Editing a nanobody against a HYD1 signature ADP-ribosyltransferase family protein

Target, a HYD1 signature containing ADP-ribosyltransferase family protein from Gammaproteobacteria (possibly one domain of it): MRVRHYTNRKGSNGIEESRKIIARDNNRIYVESASKKPLSPVEAEGKYQLKPGKSKDYVEFDVSESKTELVENPRYHTDELTIKGDFELDDDCNLKVTRRR

Starting binder, a nanobody (VHH) of 121 residues: QVQLQESGGGLVQAGGSLRLSCTYSGQTSTIVKLGWFRQAPGKERETVATIVVYTGRTQYADAVKGRFTISRDNAKDTVYLEMNSLKPEDTAVYYCASLRVDANGDETYNWGQGTQVTVSS

Predicted complex (target, then binder):
Amino acid sequence: MRVRHYTNRKGSNGIEESRKIIARDNNRIYVESASKKPLSPVEAEGKYQLKPGKSKDYVEFDVSESKTELVENPRYHTDELTIKGDFELDDDCNLKVTRRR
Amino acid sequence: QVQLQESGGGLVQAGGSLRLSCTYSGQTSTIVKLGWFRQAPGKERETVATIVVYTGRTQYADAVKGRFTISRDNAKDTVYLEMNSLKPEDTAVYYCASLRVDANGDETYNWGQGTQVTVSS
Repeated sequence: MRVRHYTNRKGSNGIEESRKIIARDNNRIYVESASKKPLSPVEAEGKYQLKPGKSKDYVEFDVSESKTELVENPRYHTDELTIKGDFELDDDCNLKVTRRR
Repeated sequence: QVQLQESGGGLVQAGGSLRLSCTYSGQTSTIVKLGWFRQAPGKERETVATIVVYTGRTQYADAVKGRFTISRDNAKDTVYLEMNSLKPEDTAVYYCASLRVDANGDETYNWGQGTQVTVSS
């Protein structure tokens, strides 16, 4: 399946330069289906608790559904799609980095 | 965490050459970039050279271009700084550092202890 992860410029640059996504909160990478229209920076900031005005970028890549997990957000009682742990971006993942103003 | 240890500093005459080594260990798979930095007495620490781990792309401070070369031996988990045509103004403590960037863009630098380079006129 194809997924999208929202981040800031340092994050998008770091992912592109390392070909890895280094998990942070709960040892997970938070993603959404890339079949959805990308959130605006303001919408992504609200949904993922990102720093205002700085988290305008996103990365898109392929991942096996078996590596994904829905996890309940205890604050909002919603399910969030995640990848557990760090993720290595091989050539088969079709990494695309989108940098936005 | 990443641990870094520099070696190869010392006293050298102007026009001479020196090669610094830095071994890194620990969570090395998280390193995005490695670099050499320097700090002279009474001055701020400055970037000397960096290397991107995945691509091998290098960058140099203007003051060292053409004289210094950063390189990496992946098999030995070691980054080098080859310093040629040394000048008294290159005198400083040289630090090796690694950069980690997480999914949210939070940056973490890990630093070595530093090694003294002294260039006599």

The site spans a target helix that includes K10, G14, E17 and S18, a strand carrying H5 and T7, and nearby loops holding N8 and R19 to R24. At the start, the binder's CDR1 touches target K20 and I22, while CDR2 lies against E17, S18 and R19. CDR3 makes backbone hydrogen bonds to H5, T7, N8 and I22 and salt bridges to K10 and R24. Residues are numbered sequentially along each chain, without an antibody numbering scheme, and all edits are to the binder. Every structure and outcome here is a computed prediction, and none comes from an experiment.

Round 1. V32Y, in CDR1, gives a better predicted binder than the starting design. Valine only grazes target G14, E17 and S18, whereas tyrosine lies against G14 and E17 and hydrogen bonds to E17. Glycine leaves an open patch on a helix, which probably suits a flat ring with a polar tip that can reach the nearby carboxylate. Binder V52 loses its contact with E17 and binder V101 its contact with G14, so tyrosine seems to take over this surface. The edit is carried forward.

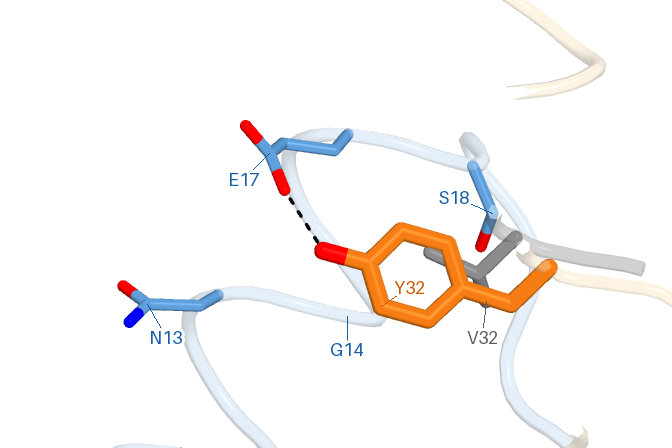
V32Y beside target N13, G14, E17 and S18, with the old side chain in gray, the new one in orange and target residues in blue. Throughout, dashed lines are the polar contacts of just the one model drawn; the description keeps to bonds found in a majority of the models.

Round 2. With T55L, in CDR2, predicted binding is improved over the best design so far. Threonine hardly reaches target E17, while the longer leucine rests against it. Glutamate has a short hydrocarbon stretch before its charged end, and leucine plausibly covers that stretch while leaving the carboxylate available to binder Y32. L55 joins Y32 in the best design so far.

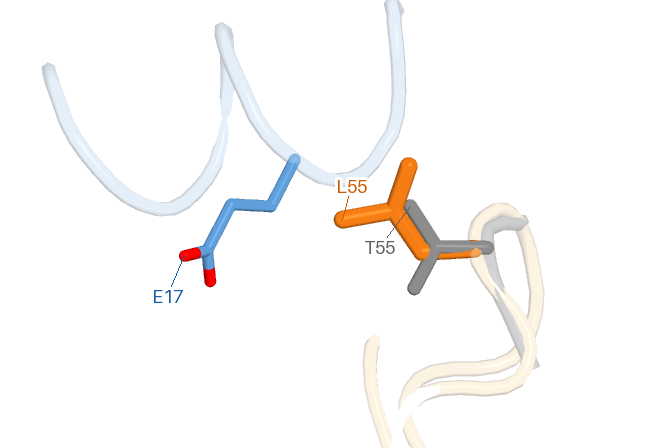
T55L next to target E17.

Round 3. S29A and Y32F, both in CDR1, together make predicted binding much weaker. Position 29 keeps its hydrogen bond to target K20, which uses the binder's backbone and needs no serine hydroxyl. Phenylalanine still covers target G14 and E17 but cannot hydrogen bond to E17, and binder Y54 also loses contact with that glutamate. The missing tyrosine hydroxyl is a likely contributor, although this pair cannot separate the edits. Neither is kept.

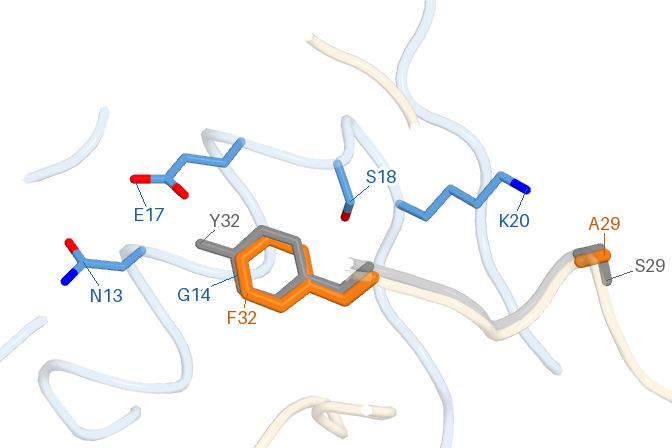
Y32F and S29A with target N13, G14, E17, S18 and K20.

Round 4. Y32N yields a far poorer predicted binder. Asparagine hydrogen bonds to the backbone of target G14 and to S18, and it sits against S18, but tyrosine's ring contacts and bond to E17 are gone. Elsewhere, binder K33 and V52 pick up contacts with E17, while binder Y54 leaves it and binder D106 loses a salt bridge to target K51. New polar bonds apparently cannot replace a ring that both covers the helix and reaches E17. Y32 stays.

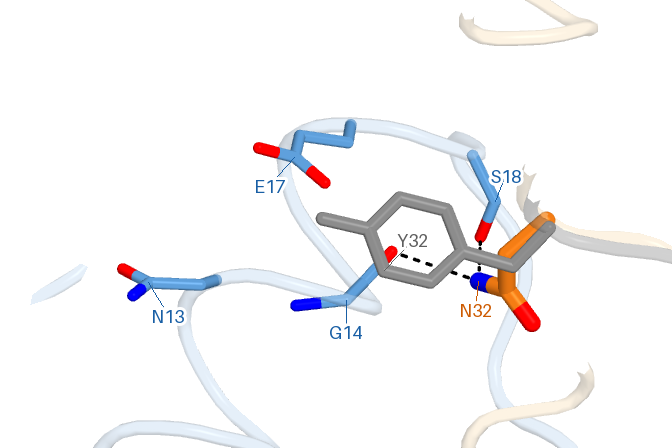
Y32N among target N13, G14, E17 and S18.

Round 5. For Y32W in CDR1 with R100L in CDR3, the predicted effect is strongly negative. Tryptophan reproduces tyrosine's contacts with target G14 and E17, hydrogen bond included. R100 only brushes target I22 and A23, and leucine there makes no lasting contact. Binder T30 and V101 even gain contacts, with target I22 and K10 respectively, so the contacts do not explain the drop. The larger ring may fit awkwardly, or the arginine may support CDR3, but neither idea is isolated here. Both edits are discarded.

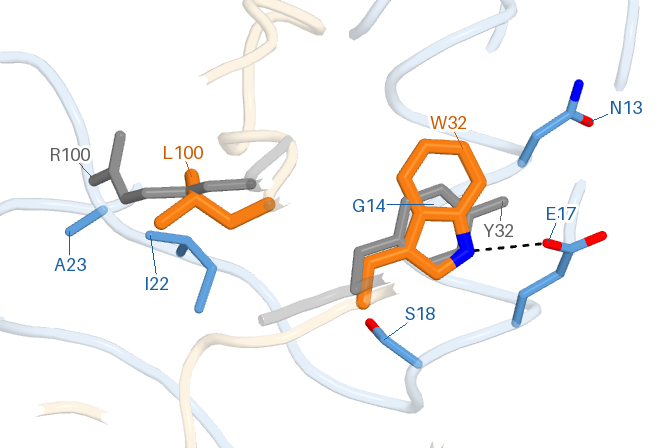
Y32W and R100L with target N13, G14, E17, S18, I22 and A23.

Round 6. After A103Y, in CDR3, predicted binding is greatly reduced. Alanine sits against target H5, and its backbone hydrogen bonds to H5, T7 and the backbone of I22. With tyrosine, the binder cannot be placed reliably on the target, so there are no new contacts to interpret. A main chain held this close probably leaves little room for a larger side chain. A103 is retained.

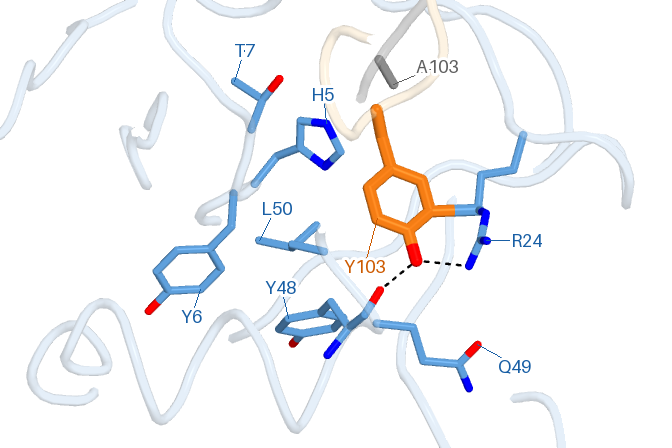
A103Y near target H5, Y6, T7, R24 and L50.

Round 7. Y54G in CDR2 and N104D in CDR3 produce a much poorer predicted binder. Glycine gives up the tyrosine's contacts with target E17, S18 and R19. Aspartate keeps the backbone bond to target N8 and the contact with R24, adding a backbone bond to target K54 and a salt bridge to R24. Meanwhile, binder D106 trades its salt bridges with R24 and K51 for one with K54. The cost could come from uncovering the end of the helix, from neighbouring aspartates competing for R24, or from both. The pair is dropped.

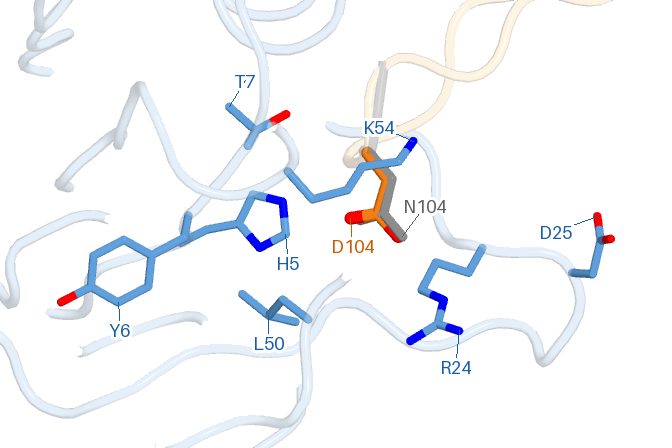
N104D with target H5, T7, R24, D25, L50 and K54.

Round 8. Y54H leaves predicted binding essentially unchanged. Histidine lies along target E17, S18 and R19 as tyrosine does, and binder T30 gains contact with target I22. This position appears able to cover its patch without tyrosine's particular ring or hydroxyl. With no gain, the best design so far keeps Y54.

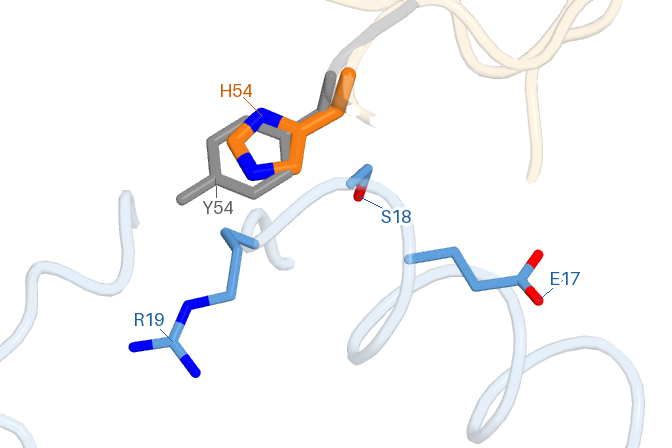
Y54H alongside target E17, S18 and R19.

Round 9. Predicted binding is far weaker with A103T. In place of alanine's close fit against target H5 and its backbone bonds to H5, T7 and I22, the model offers no dependable binding arrangement. Threonine is much smaller than tyrosine, but it branches right beside the main chain. Taken with round 6, this suggests that even modest extra bulk disturbs the fit. The edit is not kept.

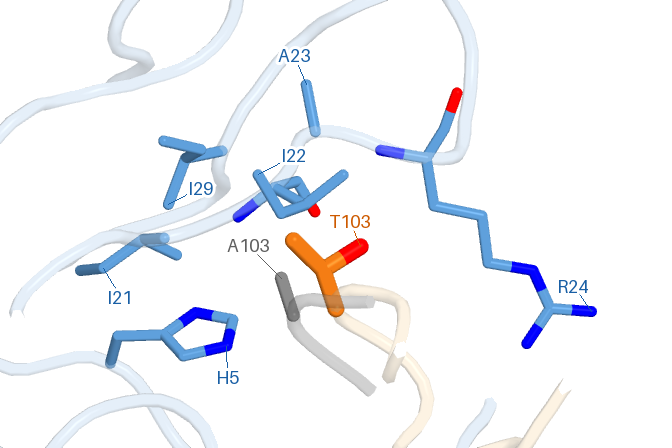
A103T laid onto the earlier design's pose, with target H5, I21, I22, A23 and R24.

Round 10. Y32V and Y54L, in CDR1 and CDR2, have a large negative predicted effect. Leucine preserves the contacts with target E17, S18 and R19. Valine, the starting residue at 32, once more only skims the helix and makes no bond to E17. Binder L55 also loses E17, and a new hydrogen bond from binder N104 to target D25 does not compensate. Reversing round 1 probably accounts for part of the loss, but leucine's share is unknown. Both tyrosines remain.

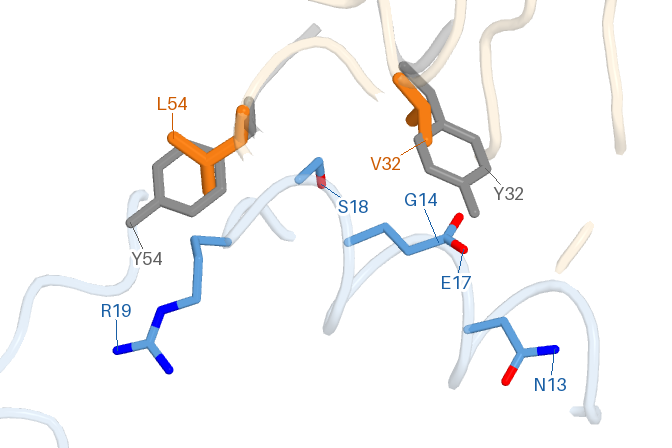
Y54L and Y32V with target N13, G14, E17, S18 and R19.

Round 11. T30R in CDR1 and N104V in CDR3 together make predicted binding stronger. Threonine is only at the fringe of target I22 and D86, whereas arginine lies across I22 and forms a salt bridge with D86, a good use of its long stem and charged tip. Valine keeps the backbone bond to target N8 and the contact with R24, and adds a nonpolar contact with L50. Binder R100 also settles against I22. Either edit, or both, could supply the gain, and both enter the best design so far.

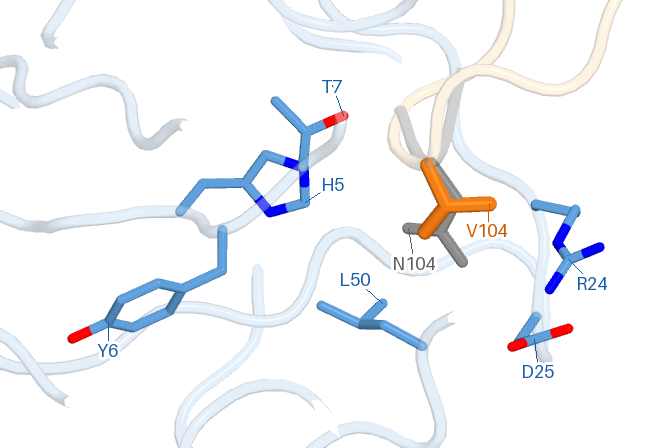
N104V with target H5, T7, R24, D25 and L50.

Round 12. G105K, in CDR3, sharply reduces predicted binding. Glycine lies just within reach of target T7, N8, K10 and G11, and with lysine the complex has no trustworthy predicted arrangement. Glycine may permit a tight turn that other residues resist, and a long, positive side chain would also be unwelcome near target K10 and K51. These remain inferences, and G105 stays.

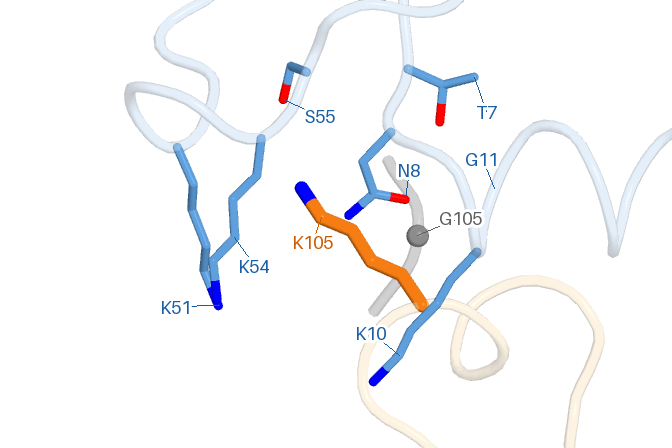
G105K laid onto the earlier design's pose, with target T7, N8, K10, G11, K51 and K54.

Round 13. The predicted effect of Y54R is about neutral. Arginine maintains contact with target S18 and R19 and replaces tyrosine's packing against E17 with a hydrogen bond to the E17 backbone. Together with histidine in round 8, this suggests that several sizeable side chains can serve here and that a ring is optional. Y54 is left in place.

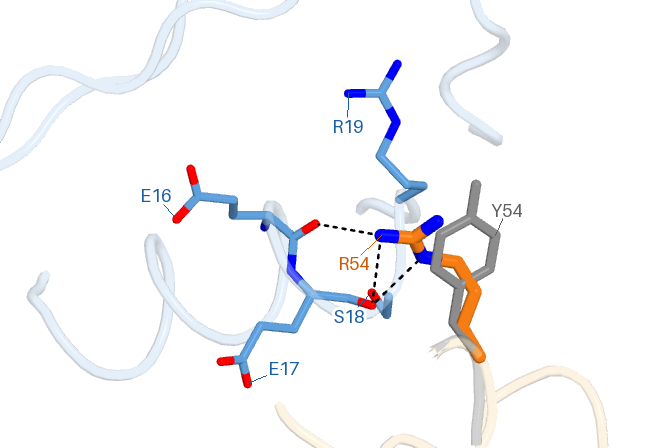
Y54R beside target E16, E17, S18 and R19.

Round 14. Y32F, this time alone, gives a poorer predicted binder. The ring still rests on target G14 and E17, and the only contact lost is the hydrogen bond to E17. Because phenylalanine is tyrosine without its hydroxyl, this is good evidence that the hydroxyl contributes. The drop is smaller than in round 3, where S29A accompanied it and positions 30 and 104 were different. Tyrosine is retained.

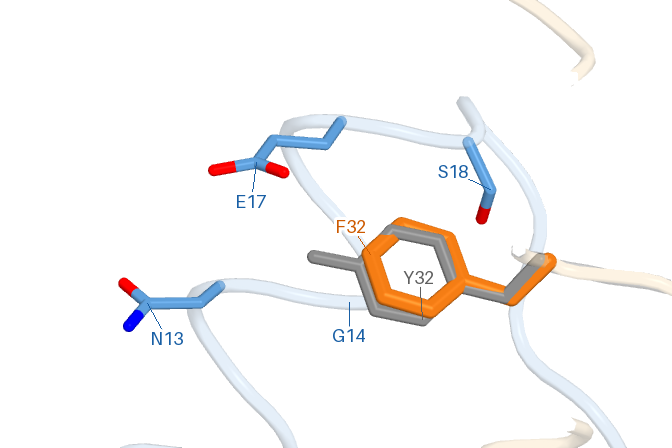
Y32F with target N13, G14, E17 and S18.

Round 15. Predicted binding shows no real change with S29T. Both residues hydrogen bond to target K20 through the binder's backbone. The extra methyl group finds no new contact, consistent with a position where the main chain does the work. The best design so far keeps S29.

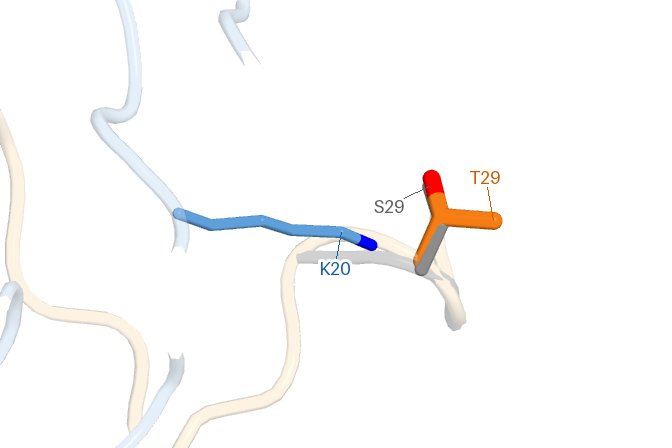
S29T next to target K20.

Round 16. S29A and V104I make a design that is about as good a predicted binder as the best design so far. The backbone bonds to target K20 and N8 survive. Isoleucine stays against target R24 but lacks valine's contact with L50, and binder D106 switches a salt bridge from target K51 to K54. Unless the edits offset each other, both are tolerated, which points further toward Y32F as the main problem in round 3. It also suggests that the L50 contact is dispensable. Neither edit is adopted.

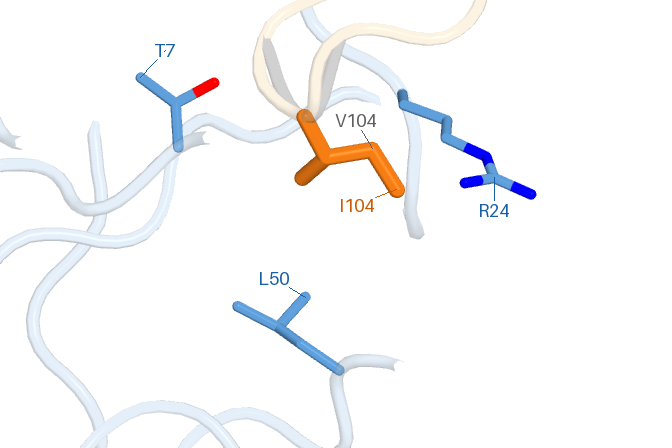
V104I with target T7, R24 and L50.

Round 17. V101D, in CDR3, results in much weaker predicted binding. Valine makes only glancing contact with target K10, G11 and I22, yet the aspartate variant has no reliably modelled position on the target. Those slight contacts do not explain so large a loss. Valine may help shape the loop, or aspartate may be costly to bury near I22 despite the nearby K10. V101 stays.

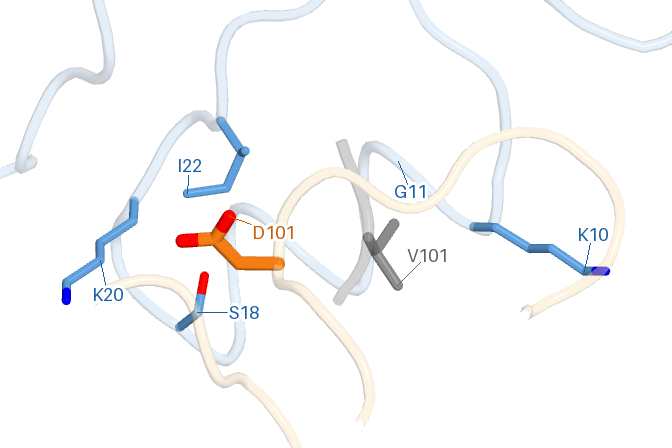
V101D laid onto the earlier design's pose, with target K10, G11, S18, K20 and I22.

Round 18. With Y32S, the predicted effect is heavily negative. Serine has a hydroxyl but, lacking tyrosine's reach, does no more than graze target S18. The contacts with G14 and E17 disappear, and binder L55 and R57 lose their packing and salt bridge with E17 as well. Binder V101 moves back against G14 without making up the difference. Y32 seems to help hold CDR2 against E17 in addition to making its own contacts, and it is kept.

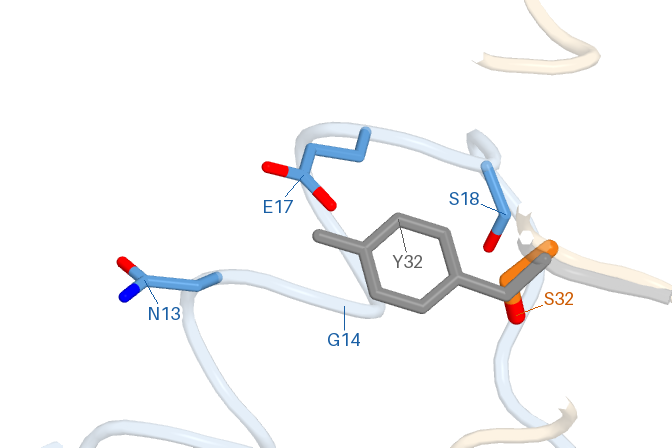
Y32S near target N13, G14, E17 and S18.

The best design overall comes from round 11 and carries T30R, V32Y, T55L and N104V. It is a far better predicted binder than the starting design, and its interface is modelled with confidence.

Final sequence: QVQLQESGGGLVQAGGSLRLSCTYSGQTSRIYKLGWFRQAPGKERETVATIVVYLGRTQYADAVKGRFTISRDNAKDTVYLEMNSLKPEDTAVYYCASLRVDAVGDETYNWGQGTQVTVSS

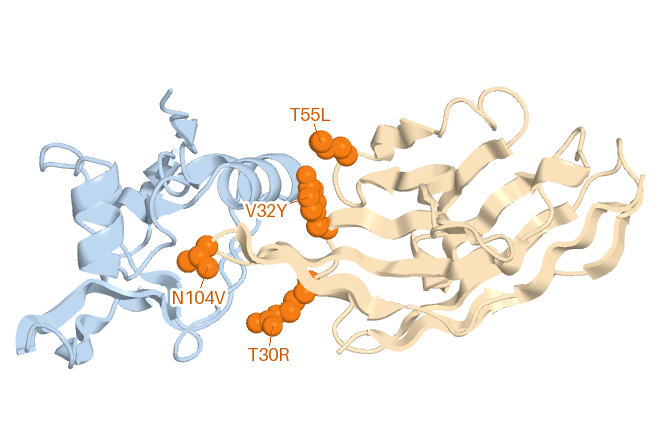
The whole final complex, with the target in pale blue, the binder in pale orange and the side chains that differ from the start as orange spheres.

On the target's helix, the predictions favor a binder that covers G14 and surrounds E17. Tyrosine is the best residue tried at binder position 32, apparently because it combines a flat ring with a hydroxyl that reaches E17. Valine, serine, asparagine and phenylalanine all fare worse, as does tryptophan in the one pair tested. Leucine at 55 adds nonpolar contact with E17, and R57 supplies a salt bridge. Position 54 accepts tyrosine, histidine or arginine along target E17 to R19, while position 29 bonds to K20 through its backbone and appears tolerant of small side chains.

Around the target's strand and loops, the predictions favor a closely fitted CDR3, with alanine at 103 bonding through its backbone to H5, T7 and I22. Binder D102, D106 and E107 provide acidic partners for target R24, K51 and K10, though they are not varied here. Arginine at 30, reaching I22 and D86, and valine at 104, beside R24 and L50, are favored as a pair. The predictions argue against more bulk at 103, lysine at 105 and aspartate at 101, even though the native residues at the last two positions hardly touch the target.